Substitutions in a nanobody designed against a YCII-related domain-containing protein

Target, a YCII-related domain-containing protein: MSTSAPQTPTKLIVLAAFVRDEEGELRPAFEPQECQSEIQAKHRAMLMASGGAYAGVLSWWREADLINGEFGEPVEIYRWGEVPEME

Starting nanobody (VHH, 125 residues): QLQLQESGPGLVKPSETLSLTCTVSGGSSIKLLYLYGWIRQPPGKGLEWIGHINSFGSTKYNPSLENRVTISVDTSKNQFSLKLSSVTAADTAVYYCARWDLDLLTGEPTLTIYRGQGTLVTVSS

Backbone model:
């Protein structure tokens, strides 16, 4: 295949929410969402946290190279409640 | 068994709008972030990310193209589309639809990239 042109990483801003199932396991309430901005992500996360529908809420961003499949380090935007162990 | 298939005209006149559709079939998981979008490769050049849309309608576009690009989704048909307005010869390229599967809720996030076979679109009078 041809070589890639130089790529500018995109900022991948993610918002996730979690619920407990009947067995007590945390699971995603919906497919994780990509947000347009950190401000939008934080605002939505805070509304989800205050609304009472979720056990936990997490938002972060990473730089992502969507051609080469590479990620930067995570930067947390917002965390509330119960979030799954990432290990 | 994910399948991605591009469709649309292979010839577009300058100043008009390039329009492509991608039909998607294959399973998905609530645990993954899915991005649907477009990559292109002009003759003799590398791959260029055009933009993507998620299942909820949130879009991001390559800054170099963002004022000419619209990506939309039609969930009832399992399709997403690209419209690129005001095309010139520089927009001649092989266009690929793509799905990025992001496993982001683990300690070791992963990205899997699926592309269609690609379709050549020529901008010519």
């Amino acid at each position: 295949m041809s070589t890639s042109a130089p790529q500018t990483p995109t900022k991948l801003i993610v918002l996730a929410a979690f619920v407990r199932d009947e067995e007590g396991e945390l699971r995603p309430a919906f497919e994780p969402q990509e947000c347009q901005s950190e401000i939008q992500a934080k605002h939505r996360a805070m509304l989800m946290a205050s609304g009472g529908a979720y056990a936990g809420v997490l938002s972060w961003w990473r730089e992502a190279d969507l051609i080469n499949g590479e990620f930067g380090e995570p930067v947390e935007i917002y965390r509330w409640g119960e979030v799954p162990e990432m290990e | 068994q994910l399948q991605l298939q591009e469709s649309g005209p292979g010839l577009v006149k300058p100043s008009e709008t390039l329009s492509l559709t991608c039909t998607v079939s294959g399973g998905s998981s609530i645990k993954l972030l899915y991005l649907y979008g477009w990559i292109r490769q002009p003759p003799g050049k590398g791959l260029e990310w055009i933009g993507h849309i998620n299942s909820f309608g949130s879009t991001k576009y390559n800054p170099s193209l963002e004022n000419r690009v619209t990506i939309s989704v039609d969930t009832s048909k399992n399709q997403f589309s690209l419209k690129l307005s005001s095309v010139t010869a520089a927009d001649t390229a092989v266009y690929y639809c793509a799905r990025w599967d992001l496993d982001l809720l683990t300690g070791e996030p992963t990205l899997t990239i699926y592309r269609g076979q690609g379709t050549l679109v020529t901008v010519s009078s």

The site has three main parts. Target residues Pro28 to Gln36, including the acidic Glu31 and Glu34, face the nanobody's CDR1 and CDR2 loops. A hydrophobic surface including target Leu12, Val14, Phe18, Trp60 and Phe71 receives CDR3, while target Leu66 and Ile67 meet CDR3 and the framework.

All structures and effects described here are computed, not measured by experiment. Numbering is sequential along each chain and follows no antibody scheme. Residues belong to the nanobody unless marked as the target's. Each mutant is made from and compared with the current lead, initially the starting design.

Mutant 1. Against the target, the form with asparagine 54 to aspartate and phenylalanine 56 to tyrosine is predicted to perform far better than the start. In CDR2, Asn54 only grazes target Glu34, whereas Asp54 hydrogen-bonds to its backbone. Tyr56 keeps the packing against target Gln33 and also lies against target Glu31, bonding to its backbone. Both substitutions are carried forward.

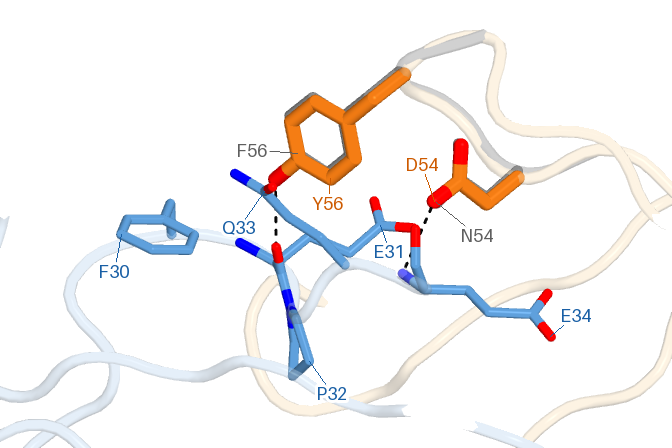
Asparagine 54 to aspartate and phenylalanine 56 to tyrosine beside target Glu31, Gln33 and Glu34, with old side chains gray, new ones orange and target residues blue. Throughout, dashed lines are the polar contacts of just the one model drawn; the text follows the consensus of the predictions, so the two can differ.

Mutant 2. Changing leucine 33 to aspartate and tyrosine 34 to methionine is expected to leave a far weaker binder. In CDR1, Leu33 rests on target Pro32, whereas Asp33 brings a negative charge near target Glu31. Met34 loses the tyrosine's packing against that glutamate, and Ile30 leaves target Phe30. Repulsion and lost packing may both contribute.

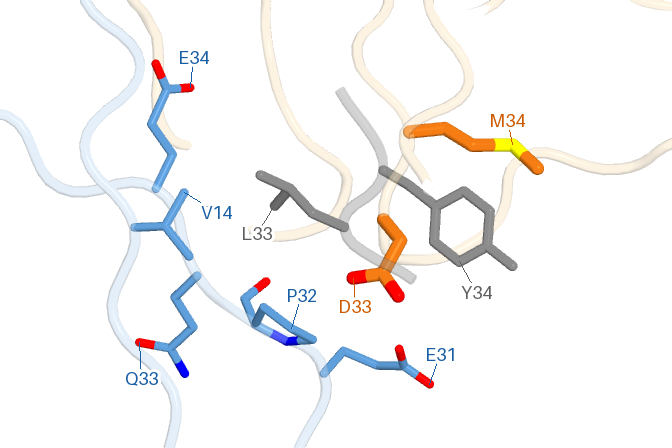
Leucine 33 to aspartate and tyrosine 34 to methionine, with target Glu31 and Pro32.

Mutant 3. Returning tyrosine 56 to phenylalanine is modelled as a probably neutral change. The ring still lies against target Glu31 and Gln33, so the lost hydrogen bond seems dispensable. Because this mutant differs from the start only by Asp54, the aspartate appears to supply most of the gain in mutant 1. The current lead keeps Tyr56.

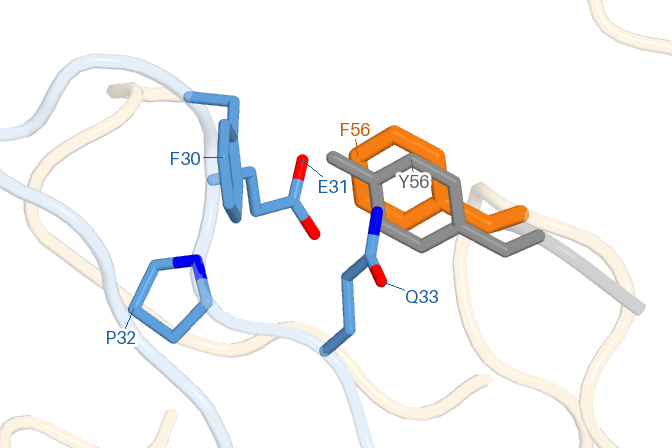
Tyrosine 56 to phenylalanine, with target Glu31 and Gln33.

Mutant 4. Changing tryptophan 100 to valine lowers predicted affinity. In CDR3, Trp100 covers target Leu66 and hydrogen-bonds to its backbone. Valine has no side-chain donor and hardly reaches that leucine, which probably accounts for the loss.

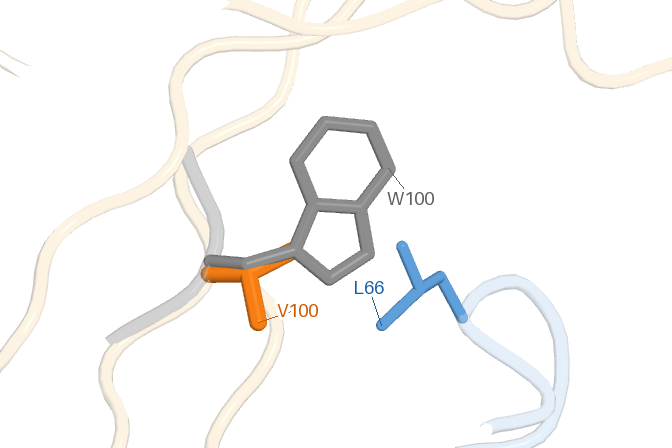
Tryptophan 100 to valine, with target Leu66.

Mutant 5. For lysine 60 to isoleucine, predicted binding is flat. Lys60 in CDR2 forms a salt bridge with target Glu34 and a hydrogen bond to the backbone of target Lys11, and isoleucine makes neither. These bonds may bring little net benefit, perhaps because a charged group must shed water to form them. Lys60 is retained.

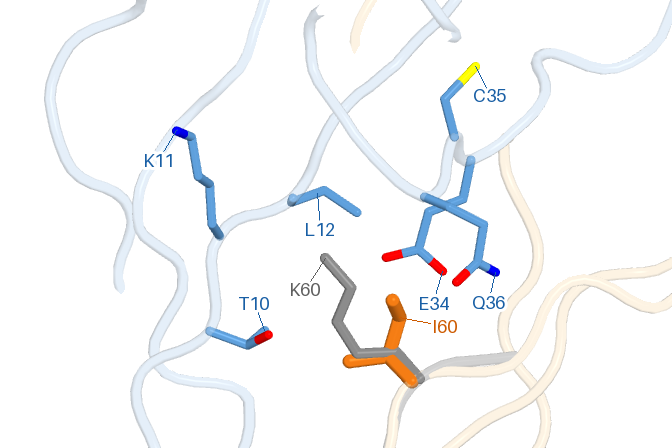
Lysine 60 to isoleucine, with target Thr10, Lys11 and Glu34.

Mutant 6. With tyrosine 56 to leucine, the modelled complex seems more loosely bound. Leucine still touches target Gln33 but loses both the packing and the hydrogen bond at target Glu31. Since phenylalanine is tolerated, the broad aromatic ring is probably what matters.

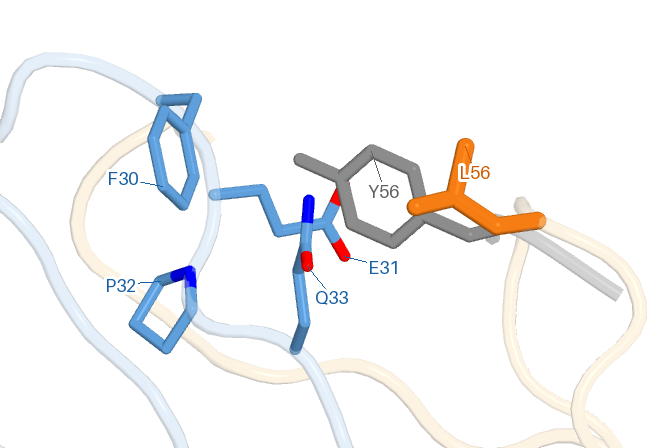
Tyrosine 56 to leucine, with target Glu31 and Gln33.

Mutant 7. The leucine 33 to histidine form is predicted to perform far worse than the current lead. Histidine keeps the contact with target Pro32, bonds to its backbone and reaches target Gln33 and Glu34. However, Asp54 now lies near the like charge of target Glu34, and framework Leu47 loses its backbone bond to target Gln7. A polar ring may fit poorly here despite its added contacts.

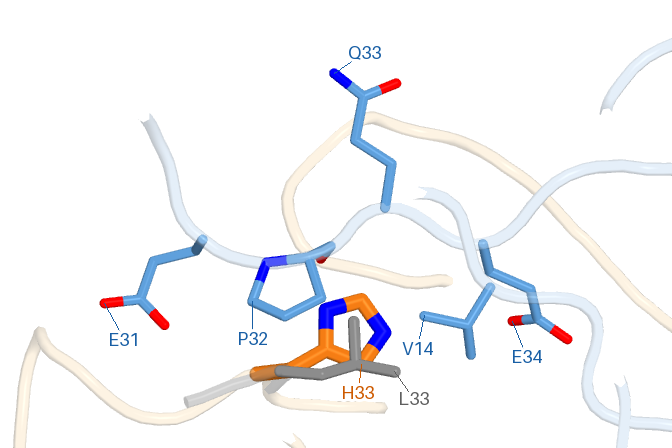
Leucine 33 to histidine, with target Pro32, Gln33 and Glu34.

Mutant 8. Changing isoleucine 30 to methionine and tyrosine 56 to lysine is expected to give a weaker binder. Met30 in CDR1 preserves the contact with target Phe30. Lys56 meets target Gln33 but loses target Glu31, despite their opposite charges. The resemblance to mutant 6 suggests a cost from losing the ring, although the substitutions are not separated.

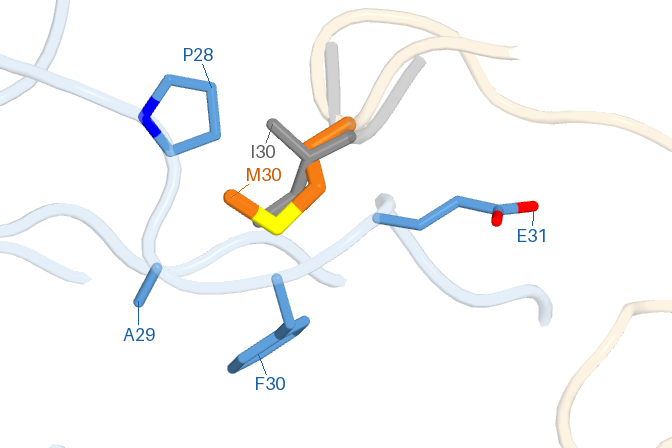
Isoleucine 30 to methionine, with target Pro28 and Phe30.

Mutant 9. Lysine 31 to tyrosine is modelled as a probable improvement in binding. Lys31 in CDR1 touches target Pro28 but sits near the positive charge of target Arg27. Tyrosine lies against both, plausibly replacing repulsion with useful packing. This mutant becomes the current lead.

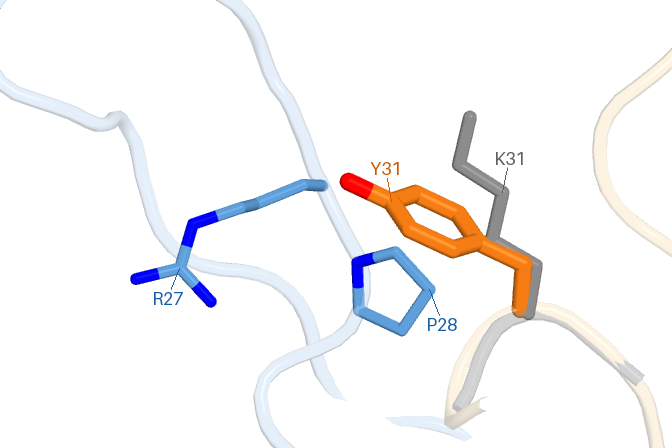
Lysine 31 to tyrosine, with target Arg27 and Pro28.

Mutant 10. Together, serine 58 to leucine and threonine 106 to histidine leave predicted affinity about unchanged. In CDR2, the serine's hydrogen bonds to target Gln36 and the backbone of target Glu34 give way to packing along that strand, perhaps an even trade. In CDR3, Thr106 only brushes target Glu85, and histidine finds no lasting partner. Neither substitution is kept.

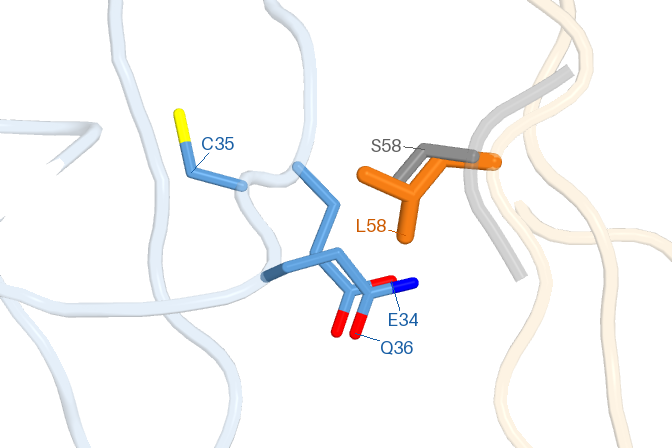
Serine 58 to leucine, with target Glu34, Cys35 and Gln36.

Mutant 11. For glycine 107 to asparagine with glutamate 108 to lysine, computed binding is level. Either residue at CDR3 position 107 merely skims the target's C-terminus. Lys108 removes a like-charge approach to target Glu87 but also loses contact with it. This edge of the site seems to matter little, and the current lead stands.

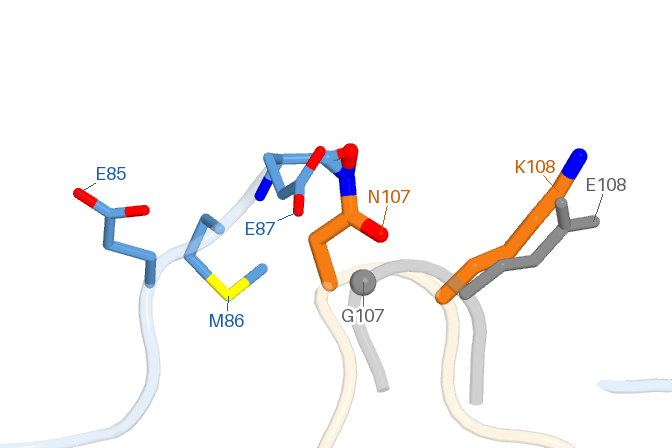
Glycine 107 to asparagine and glutamate 108 to lysine, with target Glu85, Met86 and Glu87.

Mutant 12. With leucine 33 to arginine, the modelled complex seems far more loosely bound. Arginine gains a salt bridge with target Glu34 but gives up the leucine's packing against target Val14, Pro32 and Gln33. Neighbouring Tyr34 and Leu35 also lose packing. The charge pair apparently cannot replace a close nonpolar fit.

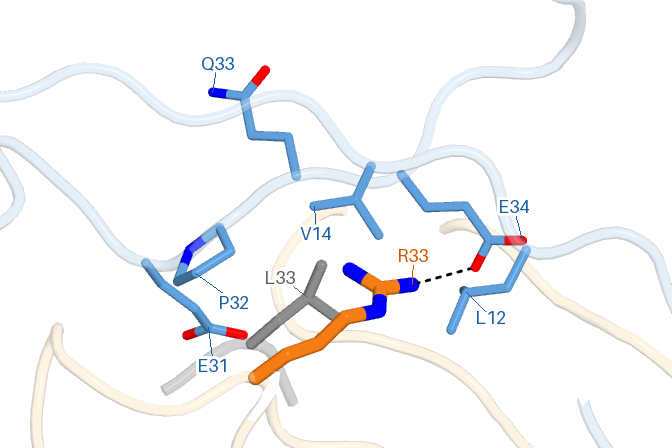
Leucine 33 to arginine, with target Val14, Pro32 and Glu34.

Mutant 13. The form with lysine 60 to tyrosine and isoleucine 113 to glutamine is predicted to perform worse than the current lead. Tyr60 loses the lysine's bonds to target Lys11 and Glu34. Gln113 in CDR3 exchanges packing against target Ile67 and Gly69 for a hydrogen bond to the backbone of target Leu66. Mutant 5 tolerates losing the lysine, so the cost may come from tyrosine's bulk, the polar residue at 113, or both.

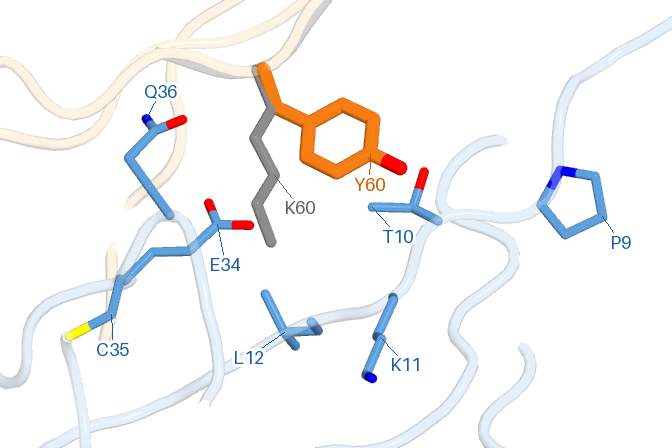
Lysine 60 to tyrosine, with target Lys11 and Glu34.

Mutant 14. Changing leucine 33 to tyrosine and isoleucine 113 to histidine is expected to leave a far weaker binder. Tyr33 still meets target Pro32 and bonds to the backbone of target Glu34, but loses target Val14 and Gln33. His113 scarcely reaches target Ile67, and Ile30, Tyr31 and Tyr34 all lose packing. Disturbance of CDR1 would fit the other results at position 33, though His113 may contribute.

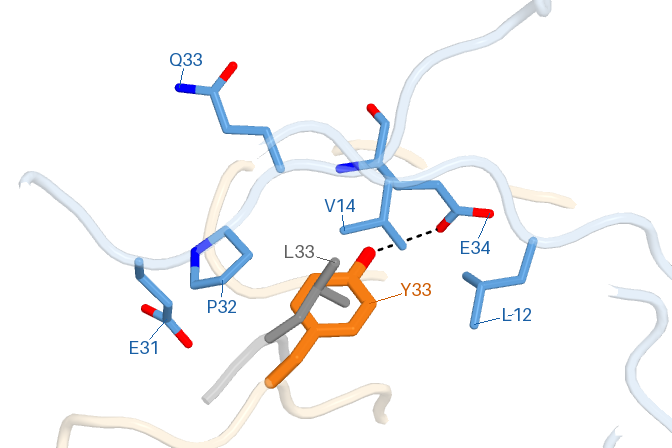
Leucine 33 to tyrosine, with target Val14, Pro32 and Glu34.

Mutant 15. Leucine 104 to valine is modelled as probably neutral. The shorter CDR3 side chain still contacts target Pro32 and Trp60 and adds target Val14, suggesting that either aliphatic residue suits this hydrophobic surface. Leu104 is retained.

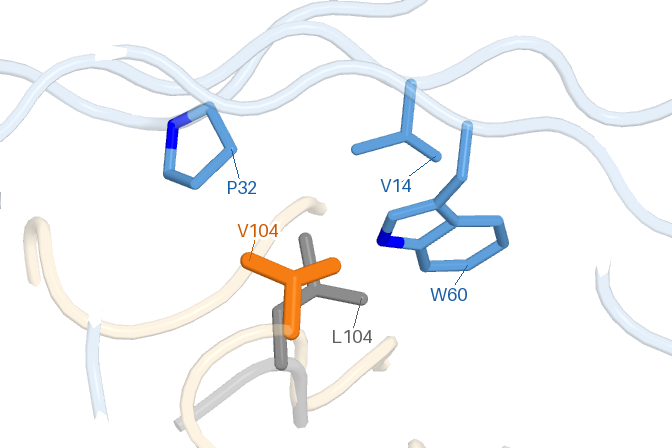
Leucine 104 to valine, with target Val14, Pro32 and Trp60.

Mutant 16. Changing leucine 111 to methionine raises predicted affinity. In the current lead, Leu111 of CDR3 lies against target Gly69 and Phe71. Methionine keeps both and also reaches target Leu66, probably because it is longer and more flexible. Packing elsewhere shifts with both gains and losses, so the benefit may not be wholly local. Met111 is carried forward.

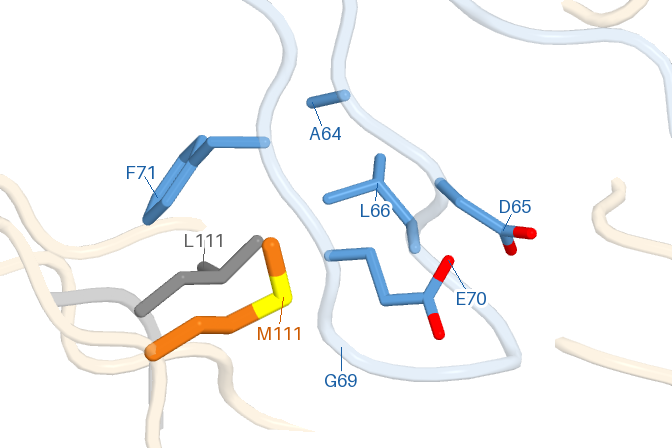
Leucine 111 to methionine, with target Leu66, Gly69 and Phe71.

Mutant 17. For tyrosine 34 to arginine with leucine 105 to tyrosine, predicted binding is down. Arg34 preserves the contacts with target Glu31 and adds a salt bridge to it. Tyr105 in CDR3 keeps target Phe18 and Pro32 and gains target Ala16, but loses target Pro28 and Trp60. Leu33 also parts from target Val14. Disrupted packing may outweigh the new charge pair, but neither substitution is tested alone.

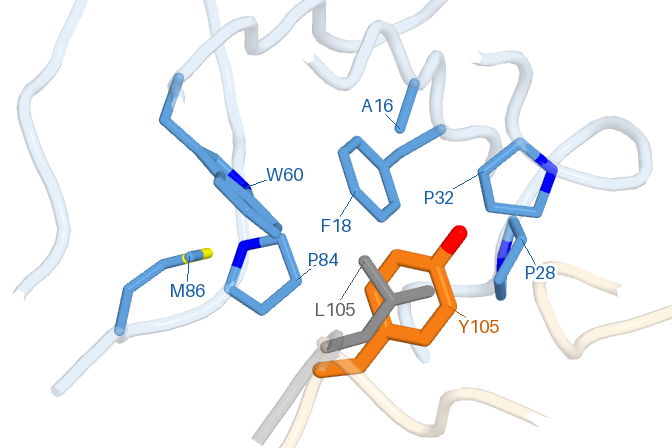
Leucine 105 to tyrosine, with target Ala16, Phe18, Pro28, Pro32 and Trp60.

Mutant 18. With serine 58 to threonine, the modelled complex seems about as tightly bound. Threonine keeps the hydrogen bond to the backbone of target Glu34 and loses that to target Gln36. Added packing along target Glu34 to Gln36 may compensate. Ser58 is retained.

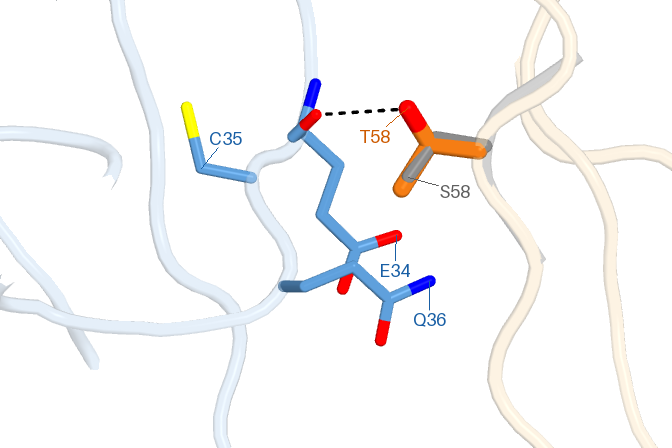
Serine 58 to threonine, with target Glu34, Cys35 and Gln36.

The highest-ranked design is mutant 16, which is predicted to bind far better than the start and has a confidently modelled interface. It carries lysine 31 to tyrosine, asparagine 54 to aspartate, phenylalanine 56 to tyrosine and leucine 111 to methionine.

Final nanobody: QLQLQESGPGLVKPSETLSLTCTVSGGSSIYLLYLYGWIRQPPGKGLEWIGHIDSYGSTKYNPSLENRVTISVDTSKNQFSLKLSSVTAADTAVYYCARWDLDLLTGEPTMTIYRGQGTLVTVSS

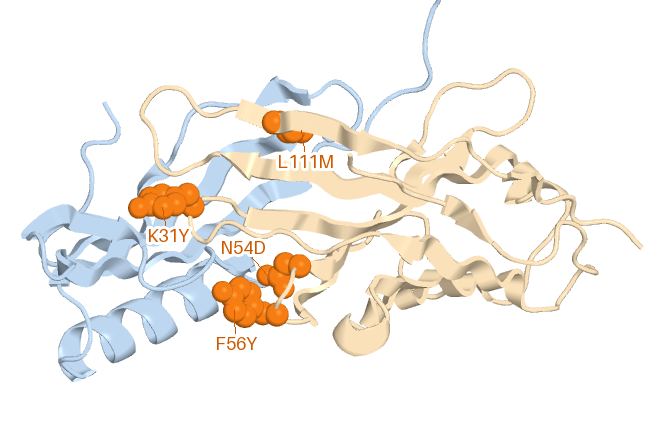
The whole final complex, with the target pale blue, the nanobody pale orange and side chains that differ from the start as orange spheres.

Along target Arg27 to Gln36, the predictions favor close packing supported by hydrogen bonds to the target backbone. Position 33 appears the most demanding and prefers leucine against target Val14 and Pro32. Position 31 does better with tyrosine than lysine beside target Arg27. Position 54 favors aspartate at the backbone of target Glu34, and position 56 an aromatic ring over target Glu31 and Gln33.

Around target Leu66 and Phe71, the predictions favor tryptophan at 100 and methionine at 111. Position 104 accepts leucine or valine. Keeping Leu105 and Ile113 is supported only by paired substitutions. Position 58 and positions 106 to 108 tolerate the changes tried, and position 60 accepts isoleucine.

The predictions disfavor charged residues or polar rings at 33, loss of the ring at 56 and a small side chain at 100. They also give no support to trading packing for a salt bridge, as both mutants that pair a new arginine with a target glutamate are predicted to bind more weakly.